A helical minibinder for the phosphoesterase domain of DNA ligase D

The target is a bacterial protein containing a DNA ligase D 3'-phosphoesterase domain, and the sequence shown may cover only that domain.

Target sequence: MNKHLRFVVHEHHATSLHWDFRLEMPEDSNDSTSTMILKSWAVPKGPPEKPNEKRLAIQTPDHAIEYIDFEGEIEEGNYGAGKVTIWDNGNYELEKRTDTEYKFTLKGKRLTGSYALFHPKTFQNNQFLFIKHTDQ

Starting binder: DLDREILKKAQDTYEDIMVAIYDLNEALEEPEKLSKREQRRIRKALKILYRMRDIYEELIQYYEDKIARQ

The two are predicted to dock like this:
């Protein structure tokens, strides 16, 4: 049942302010009973908010699903040190998932409508475009 | 401070470069909308953008490392 998946956008006040976009989904795309994880991307300028807006998103390691509700400070010397707050969250519907493309509809407080994360062939392996579609 | 300001500006510019690379490659995938001259001009622009991409990747890495050592 993929239609009641959750997403979160963490605002991260580290050395450089950035946003982390995370999608709850099964770890194995071919096995819906596999461990649920948070697929994650760092978004230096934040998620797209205007139709047809494109943002660079850097895929980062998967996170445990318990991290979805996290807010707090990560101490100096640890990976991702700094203050983390929830900027947006809600449910989402996963419409397409491949290694290079995710299509989904967000139902957040700030982010609503149809979106995609897409890895162009000309980008480095962890680089995606985060795109908001015009249907909003 | 200045180092963080330079890093942020470099990251903003890098995003613009990467979006431009994507948009121009998308245009080349619809050749019926372009003359051969336009295709040639787009390919020249892409060569410049790829060089800028490499420069900005190095600049970003340099300032990330510099800030991390502070």
């Amino acid at each position: 049942m993929n239609k009641h998946l959750r997403f979160v956008v963490h605002e991260h006040h580290a050395t450089s302010l950035h946003w982390d976009f995370r999608l709850e989904m099964p770890e194995d795309s071919n096995d819906s009973t596999s461990t649920m994880i948070l697929k994650s991307w760092a978004v230096p300028k934040g998620p797209p908010e205007k139709p047809n807006e494109k943002r660079l998103a850097i895929q980062t390691p998967d996170h445990a699903i318990e991290y979805i509700d996290f807010e707090g400070e990560i101490e100096e010397g640890n990976y991702g040190a700094g203050k983390v707050t929830i900027w947006d969250n809600g449910n989402y519907e996963l419409e397409k998932r491949t290694d290079t493309e995710y299509k989904f509809t967000l139902k957040g407080k700030r982010l609503t409508g149809s979106y995609a994360l897409f890895h162009p062939k000309t980008f480095q392996n962890n680089q995606f475009l985060f795109i908001k579609h015009t249907d909003q | 401070d200045l180092d963080r300001e330079i890093l942020k500006k470099a990251q903003d510019t890098y995003e613009d470069i990467m979006v431009a690379i994507y948009d121009l490659n998308e245009a080349l995938e619809e050749p019926e909308k372009l003359s051969k001259r336009e295709q040639r001009r787009i390919r020249k622009a892409l060569k410049i953008l790829y060089r800028m991409r490499d420069i900005y990747e190095e600049l970003i890495q340099y300032y990330e490392d510099k800030i991390a050592r502070q």

The site combines strand residues of the target, including Lys54, Arg55, Leu56, Phe118, Gln127 and Leu129, with loops bearing Thr15, Ser16, Pro44, Lys45, Pro120, Thr122, Phe123 and Gln124. It thus offers positive charges beside nonpolar surface. The 70-residue binder meets it mainly through the first of two helices.

All structures here are models, and all effects on binding are predicted from them, not measured. Each design is compared with the reference, the best design so far, which is initially the starting binder. Substitutions are always in the binder, and target residues are identified as such.

1. Glu15Phe with Arg53Leu ranks worse. Glu15 forms a salt bridge with target Lys45 and a hydrogen bond to the backbone of target Leu56. The phenyl ring can make neither, and lies against target Lys54, Arg55, Leu56 and Leu129 in a shifted pose. Leu53 reaches target Pro120, but Tyr14 loses its contacts with target Leu56 and Gln127. The shift suggests that the ring is too bulky for position 15.

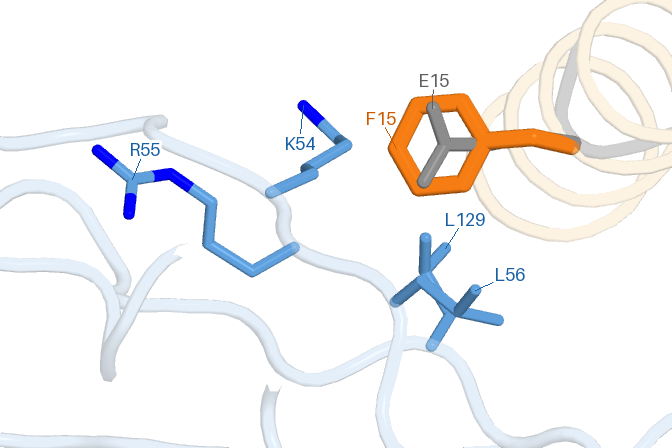
Glu15Phe near target Lys54, Arg55, Leu56 and Leu129, with the old binder laid onto the new pose, the old side chain gray, the new one orange and target residues blue. The close-ups each come from a single predicted structure, whose polar contacts are dashed; the description keeps to bonds found in a majority of the models.

2. Gln11Met with Ile21Phe leaves the ranking about level and is not kept. Both original side chains only graze the target, whereas Met11 rests on target Pro44 and Phe21 on target Thr122 and Phe123. The contacts do not explain why this added packing brings no gain.

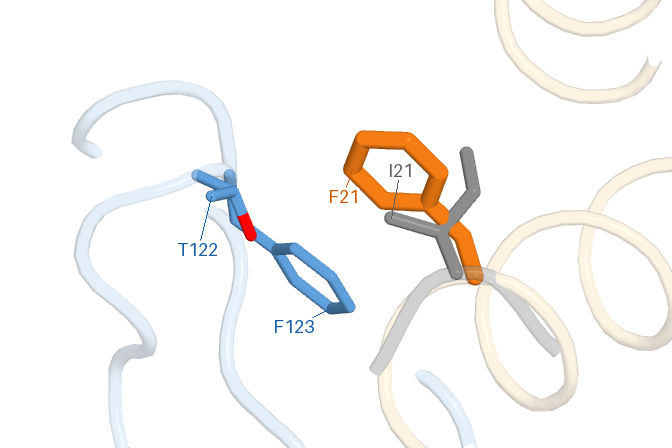
Ile21Phe beside target Thr122 and Phe123.

3. The calculation favors Ala10Leu, Tyr14Phe, Glu15Asp and Ile67Thr together, and this design becomes the reference. The shorter Asp15 gives up the salt bridge to target Lys45 but keeps its packing and backbone hydrogen bond. Phe14 stays on target Leu56, without the hydroxyl that bonded to target Gln127. Thr67 meets target Thr15, and Leu10 makes no steady contact. Elsewhere, Lys8 gains a hydrogen bond to the backbone of target Leu17, and Gln11 one to target Ser16. A shorter residue at 15 may let the helix settle better, although no substitution can be credited alone.

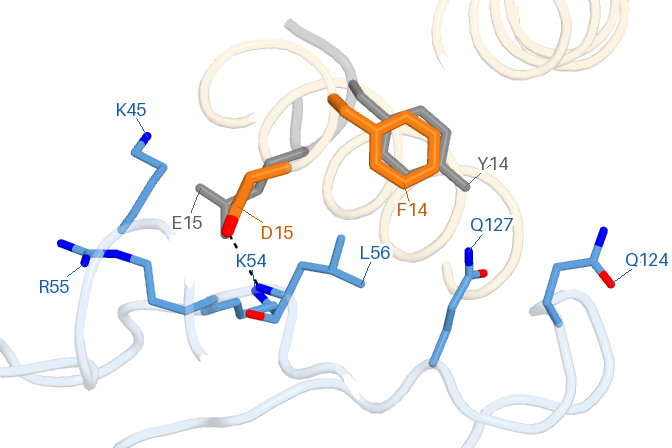
Glu15Asp and Tyr14Phe with target Lys45, Arg55, Leu56 and Gln127.

4. Leu7Val with Tyr22Trp ranks far worse. Position 7 is marginal to the interface before and after. Tyr22, on the first helix, lies among target Lys54, Phe118, Pro120, Phe123 and Leu129, and tryptophan keeps all of these except Phe123. The larger indole may fit this mostly nonpolar patch poorly, and valine's low helix propensity could add to the cost.

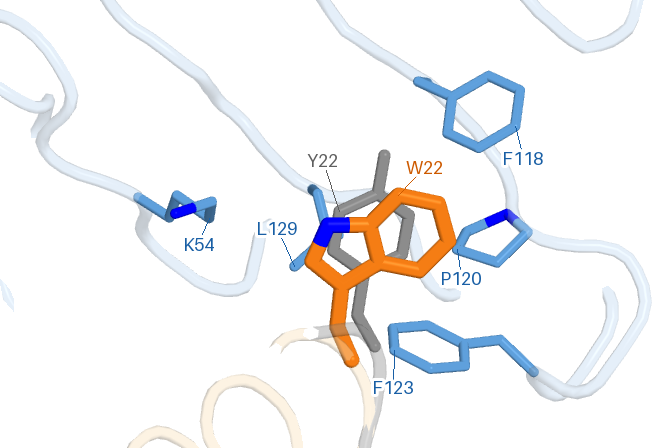
Tyr22Trp among target Lys54, Phe118, Pro120, Phe123 and Leu129.

5. Gln11Arg with Asp15Glu is disfavored. Glu15 recovers its salt bridge to target Lys45, but Asp16 loses its own to the same lysine. Arg11 drops the hydrogen bond to target Ser16, and Lys8 loses its bonds to the backbone of target Leu17 and Pro44. The restored ion pair apparently does not repay these losses.

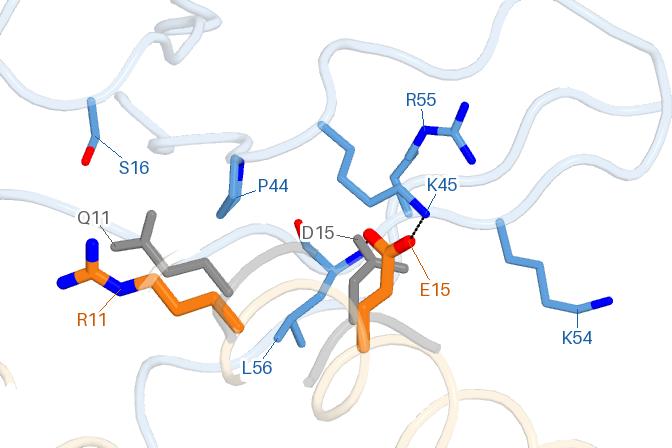
Asp15Glu and Gln11Arg with target Ser16, Pro44, Lys45 and Leu56.

6. Asn25Glu with Thr67Ile ranks better, and both are carried forward. Where Asn25 only brushes target Thr122, the longer glutamate lies against it and forms a hydrogen bond. Position 67, on the second helix, touches target Thr15 with either side chain, while Arg4 loses contact there. The new bond is a plausible source of the gain, but the isoleucine may contribute.

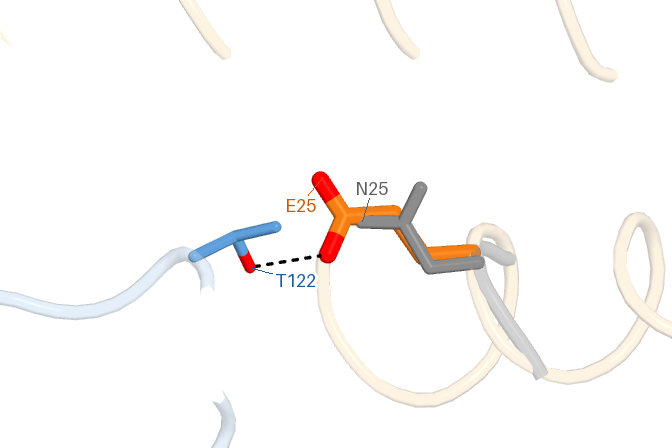
Asn25Glu beside target Thr122.

7. The calculation disfavors Leu7His with Asp16Gln. His7 gains a hydrogen bond to target Ser16 as Gln11 loses one, so the serine merely changes partners. Neutral Gln16 cannot replace the salt bridge between Asp16 and target Lys45, which probably leaves a net loss.

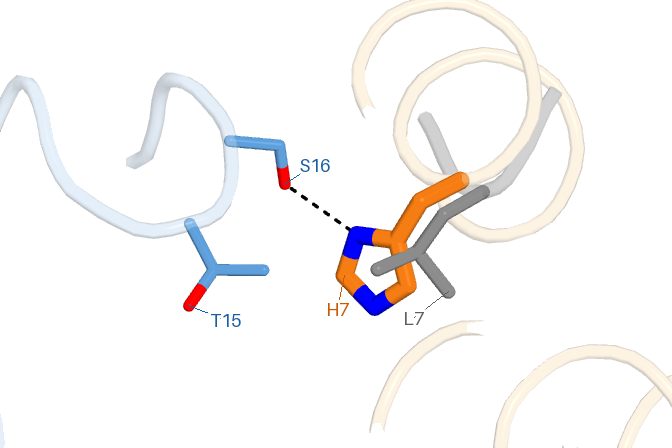
Leu7His beside target Thr15 and Ser16.

8. Phe14Tyr with Asp15Ala ranks better and becomes the reference. The restored hydroxyl of Tyr14 bonds to target Gln127. Ala15 gives up the hydrogen bond to the backbone of target Leu56 and the contact with target Arg55, yet still sits against target Lys45 and Leu56. Nearer the start of the helix, Arg4 returns to target Thr15 and Lys8 settles against target Ser16 and Leu17. Small size at position 15 may matter more than polar bonding, though its effect is not separated from that of Tyr14.

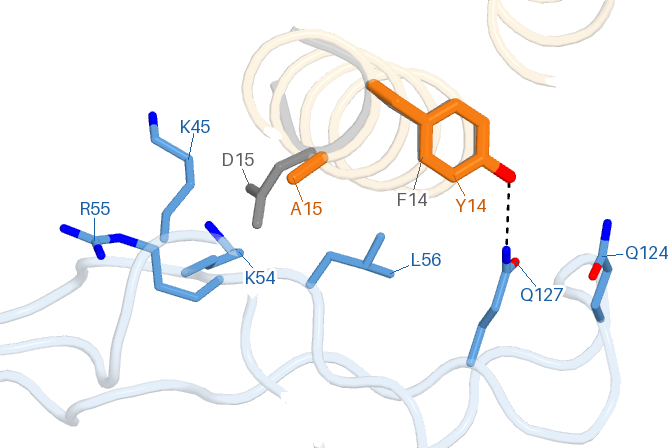
Asp15Ala and Phe14Tyr with target Lys45, Arg55, Leu56 and Gln127.

9. Tyr14Lys, Ala15Asp, Ala27Lys and Asp65Glu together rank far worse. Lys14 keeps neither the ring's packing against target Leu56 nor its bond to target Gln127. Asp15 regains its backbone hydrogen bond, Glu57 loses its bond to target Gln124, and positions 27 and 65 make no lasting contact. Since aspartate at 15 is tolerated in earlier references, removal of the aromatic ring is the likelier main cause.

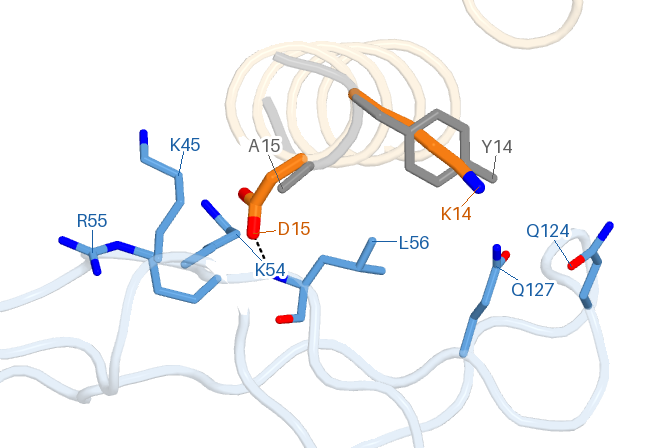
Ala15Asp and Tyr14Lys with target Lys45, Leu56, Gln124 and Gln127.

10. Lys8Leu with Ile21Phe is strongly disfavored. Lys8 donates hydrogen bonds to the backbone of target Leu17 and Pro44, which a leucine side chain cannot do. Leu8 touches only target Ser16, and Gln11 loses its bond to that serine. Phe21 adds packing against target Phe123. Because Ile21Phe also appears in the neutral design 2, suspicion falls on the loss of the lysine.

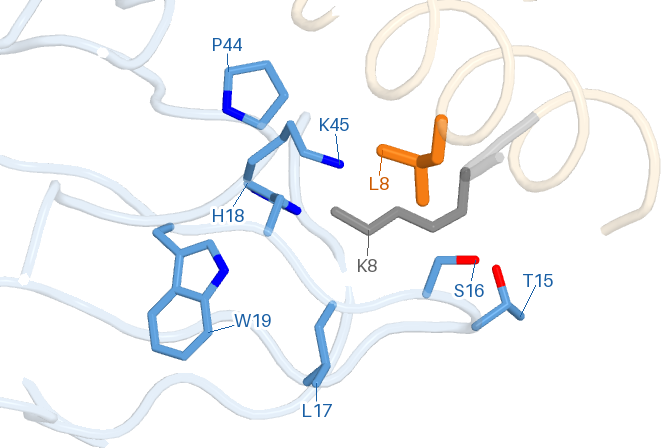
Lys8Leu near target Ser16, Leu17, Trp19 and Pro44.

11. With Lys8Met and Tyr22Phe, the design ranks worse. Methionine approaches lysine in length but lacks its ammonium group, and the backbone bonds again disappear, along with the bond from Gln11 to target Ser16. Phe22 retains all the neighbors of the tyrosine, so the contacts point mainly to position 8.

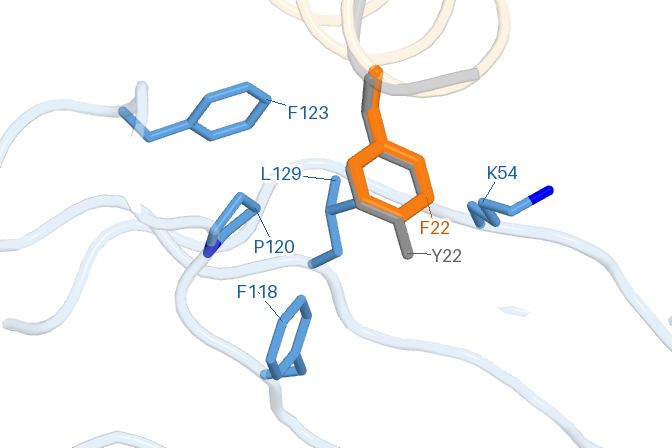
Tyr22Phe among target Lys54, Phe118, Pro120, Phe123 and Leu129.

12. Gln11Glu with Glu57Arg ranks about the same, and the reference stands. Glu11 preserves the hydrogen bond to target Ser16. On the second helix, Arg57 lies against target Gln124 in place of bonding to it. Both positions seem to tolerate a change of charge, unless the effects cancel.

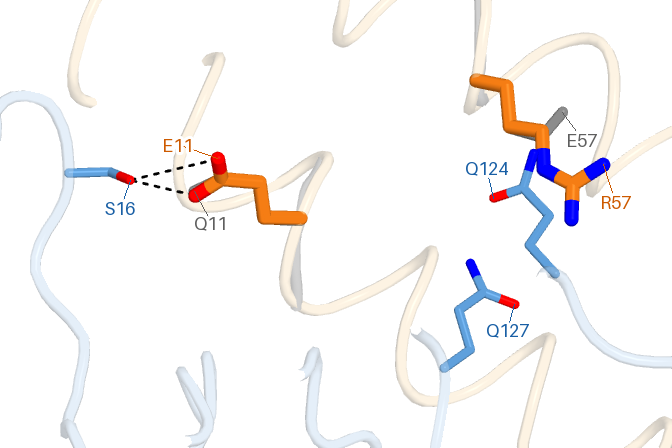
Gln11Glu and Glu57Arg with target Ser16, Gln124 and Gln127.

13. The calculation strongly disfavors the combination of Tyr14Phe, Val19Ile, Asp23Asn and Glu25Arg. Phe14 loses the hydrogen bond to target Gln127, and Arg25 the one to target Thr122. Asn23 reduces a salt bridge with target Lys54 to a hydrogen bond, while Ile19 adds contact with target Arg55. The polar losses probably accumulate, and the more positive helix may be a poorer match for this basic surface.

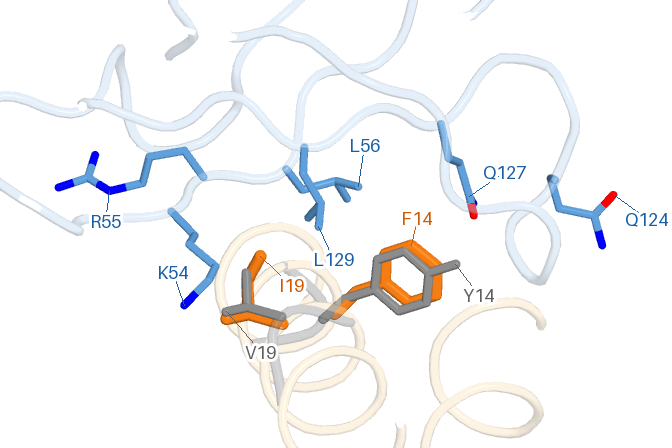
Val19Ile and Tyr14Phe with target Lys54, Arg55, Leu56 and Gln127.

14. Tyr22Glu with Glu57Asn ranks worse. Glu22 no longer meets target Lys54 or Phe118, and it places a carboxylate against nonpolar target Pro120, Phe123 and Leu129, where shedding water is likely to be costly. The shorter Asn57 loses the bond to target Gln124. A new salt bridge from Glu26 to target Lys54 does not appear to compensate.

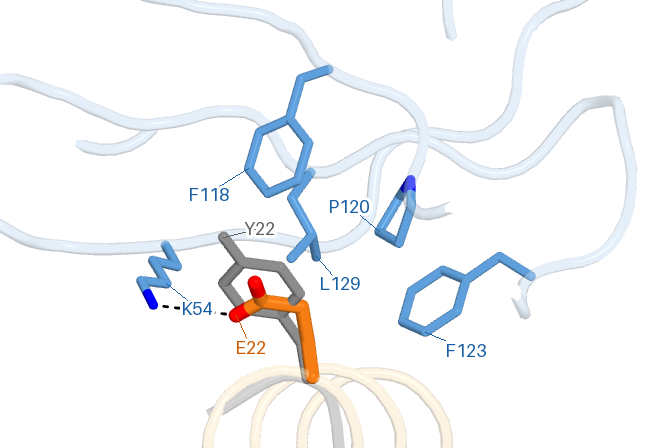
Tyr22Glu with target Lys54, Phe118, Pro120, Phe123 and Leu129.

15. Pairing Ala15Met with Tyr22Phe gives a far worse ranking. Met15 extends to target Pro44, but Lys8 loses its packing against target Ser16 and Leu17, and Gln11 its hydrogen bond. This time Phe22 also loses target Phe123. As in designs 1 and 5, enlarging residue 15 coincides with losses elsewhere on the helix, which suggests crowding.

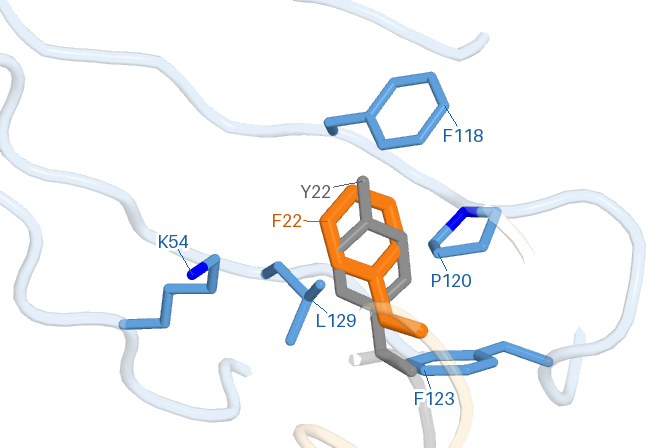
Tyr22Phe with target Lys54, Phe118, Pro120, Phe123 and Leu129.

16. Lys8Glu, Tyr22Lys, Asp23Glu and Ile67Leu together are strongly disfavored. The model cannot place this binder reliably, so its new contacts are unknown. Reversing the charge that faces the target backbone at position 8 and removing the ring at position 22 are both plausible causes.

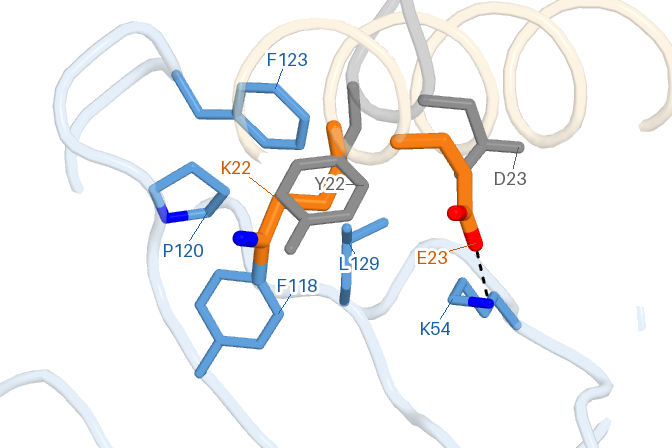
Tyr22Lys and Asp23Glu with target Lys54, Phe118, Pro120, Phe123 and Leu129.

17. The design bearing Leu7Tyr, Ala15Ser, Met18Glu and Glu64Lys ranks far worse. Met18 spans target Leu56 and Phe123, whereas Glu18 hardly reaches either. Tyr7 gains packing against target Thr15 and Ser16, Ser15 bonds to the backbone of target Leu56, and Lys64 has no steady partner. A charge in place of the nonpolar methionine may outweigh these additions, although that change is not tested alone.

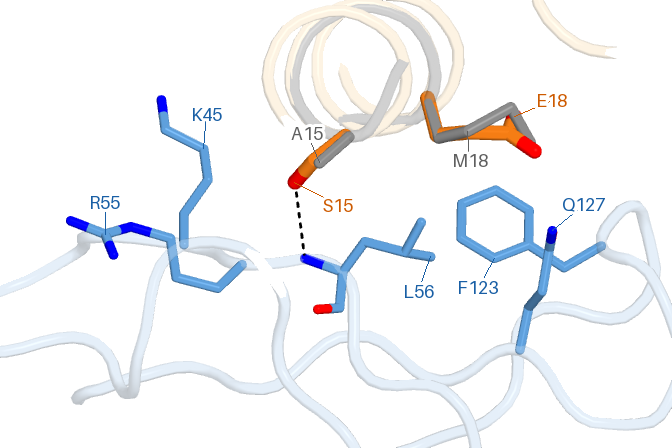
Met18Glu and Ala15Ser with target Lys45, Leu56, Phe123 and Gln127.

The best design overall is design 8, which ranks far better than the start and has a confidently predicted interface. Because positions 14 and 67 revert along the way, its net substitutions are Ala10Leu, Glu15Ala and Asn25Glu.

Final binder: DLDREILKKLQDTYADIMVAIYDLEEALEEPEKLSKREQRRIRKALKILYRMRDIYEELIQYYEDKIARQ

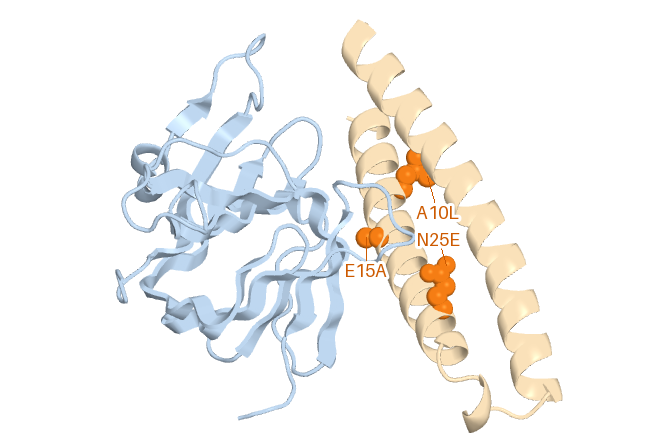
The final complex, with the target pale blue, the binder pale orange and the side chains that differ from the start as orange spheres.

The predictions favor an interface carried by the first helix, though each preference is inferred from substitutions made in groups. At its center they favor Tyr14 against target Leu56 and Gln127, a small alanine at 15, nonpolar Met18 across target Leu56 and Phe123, and Tyr22 in the patch around target Phe118 and Pro120. Around this core they favor polar side chains with specific partners: Lys8 for the backbone of target Leu17 and Pro44, glutamine or glutamate at 11 for target Ser16, Asp16 and Asp23 for target Lys45 and Lys54, and Glu25 for target Thr122. They disfavor bulk at 15, a nonpolar residue at 8, a larger ring at 22, charges at 14, 18 or 22, and removal of the aspartates that pair with the target's lysines.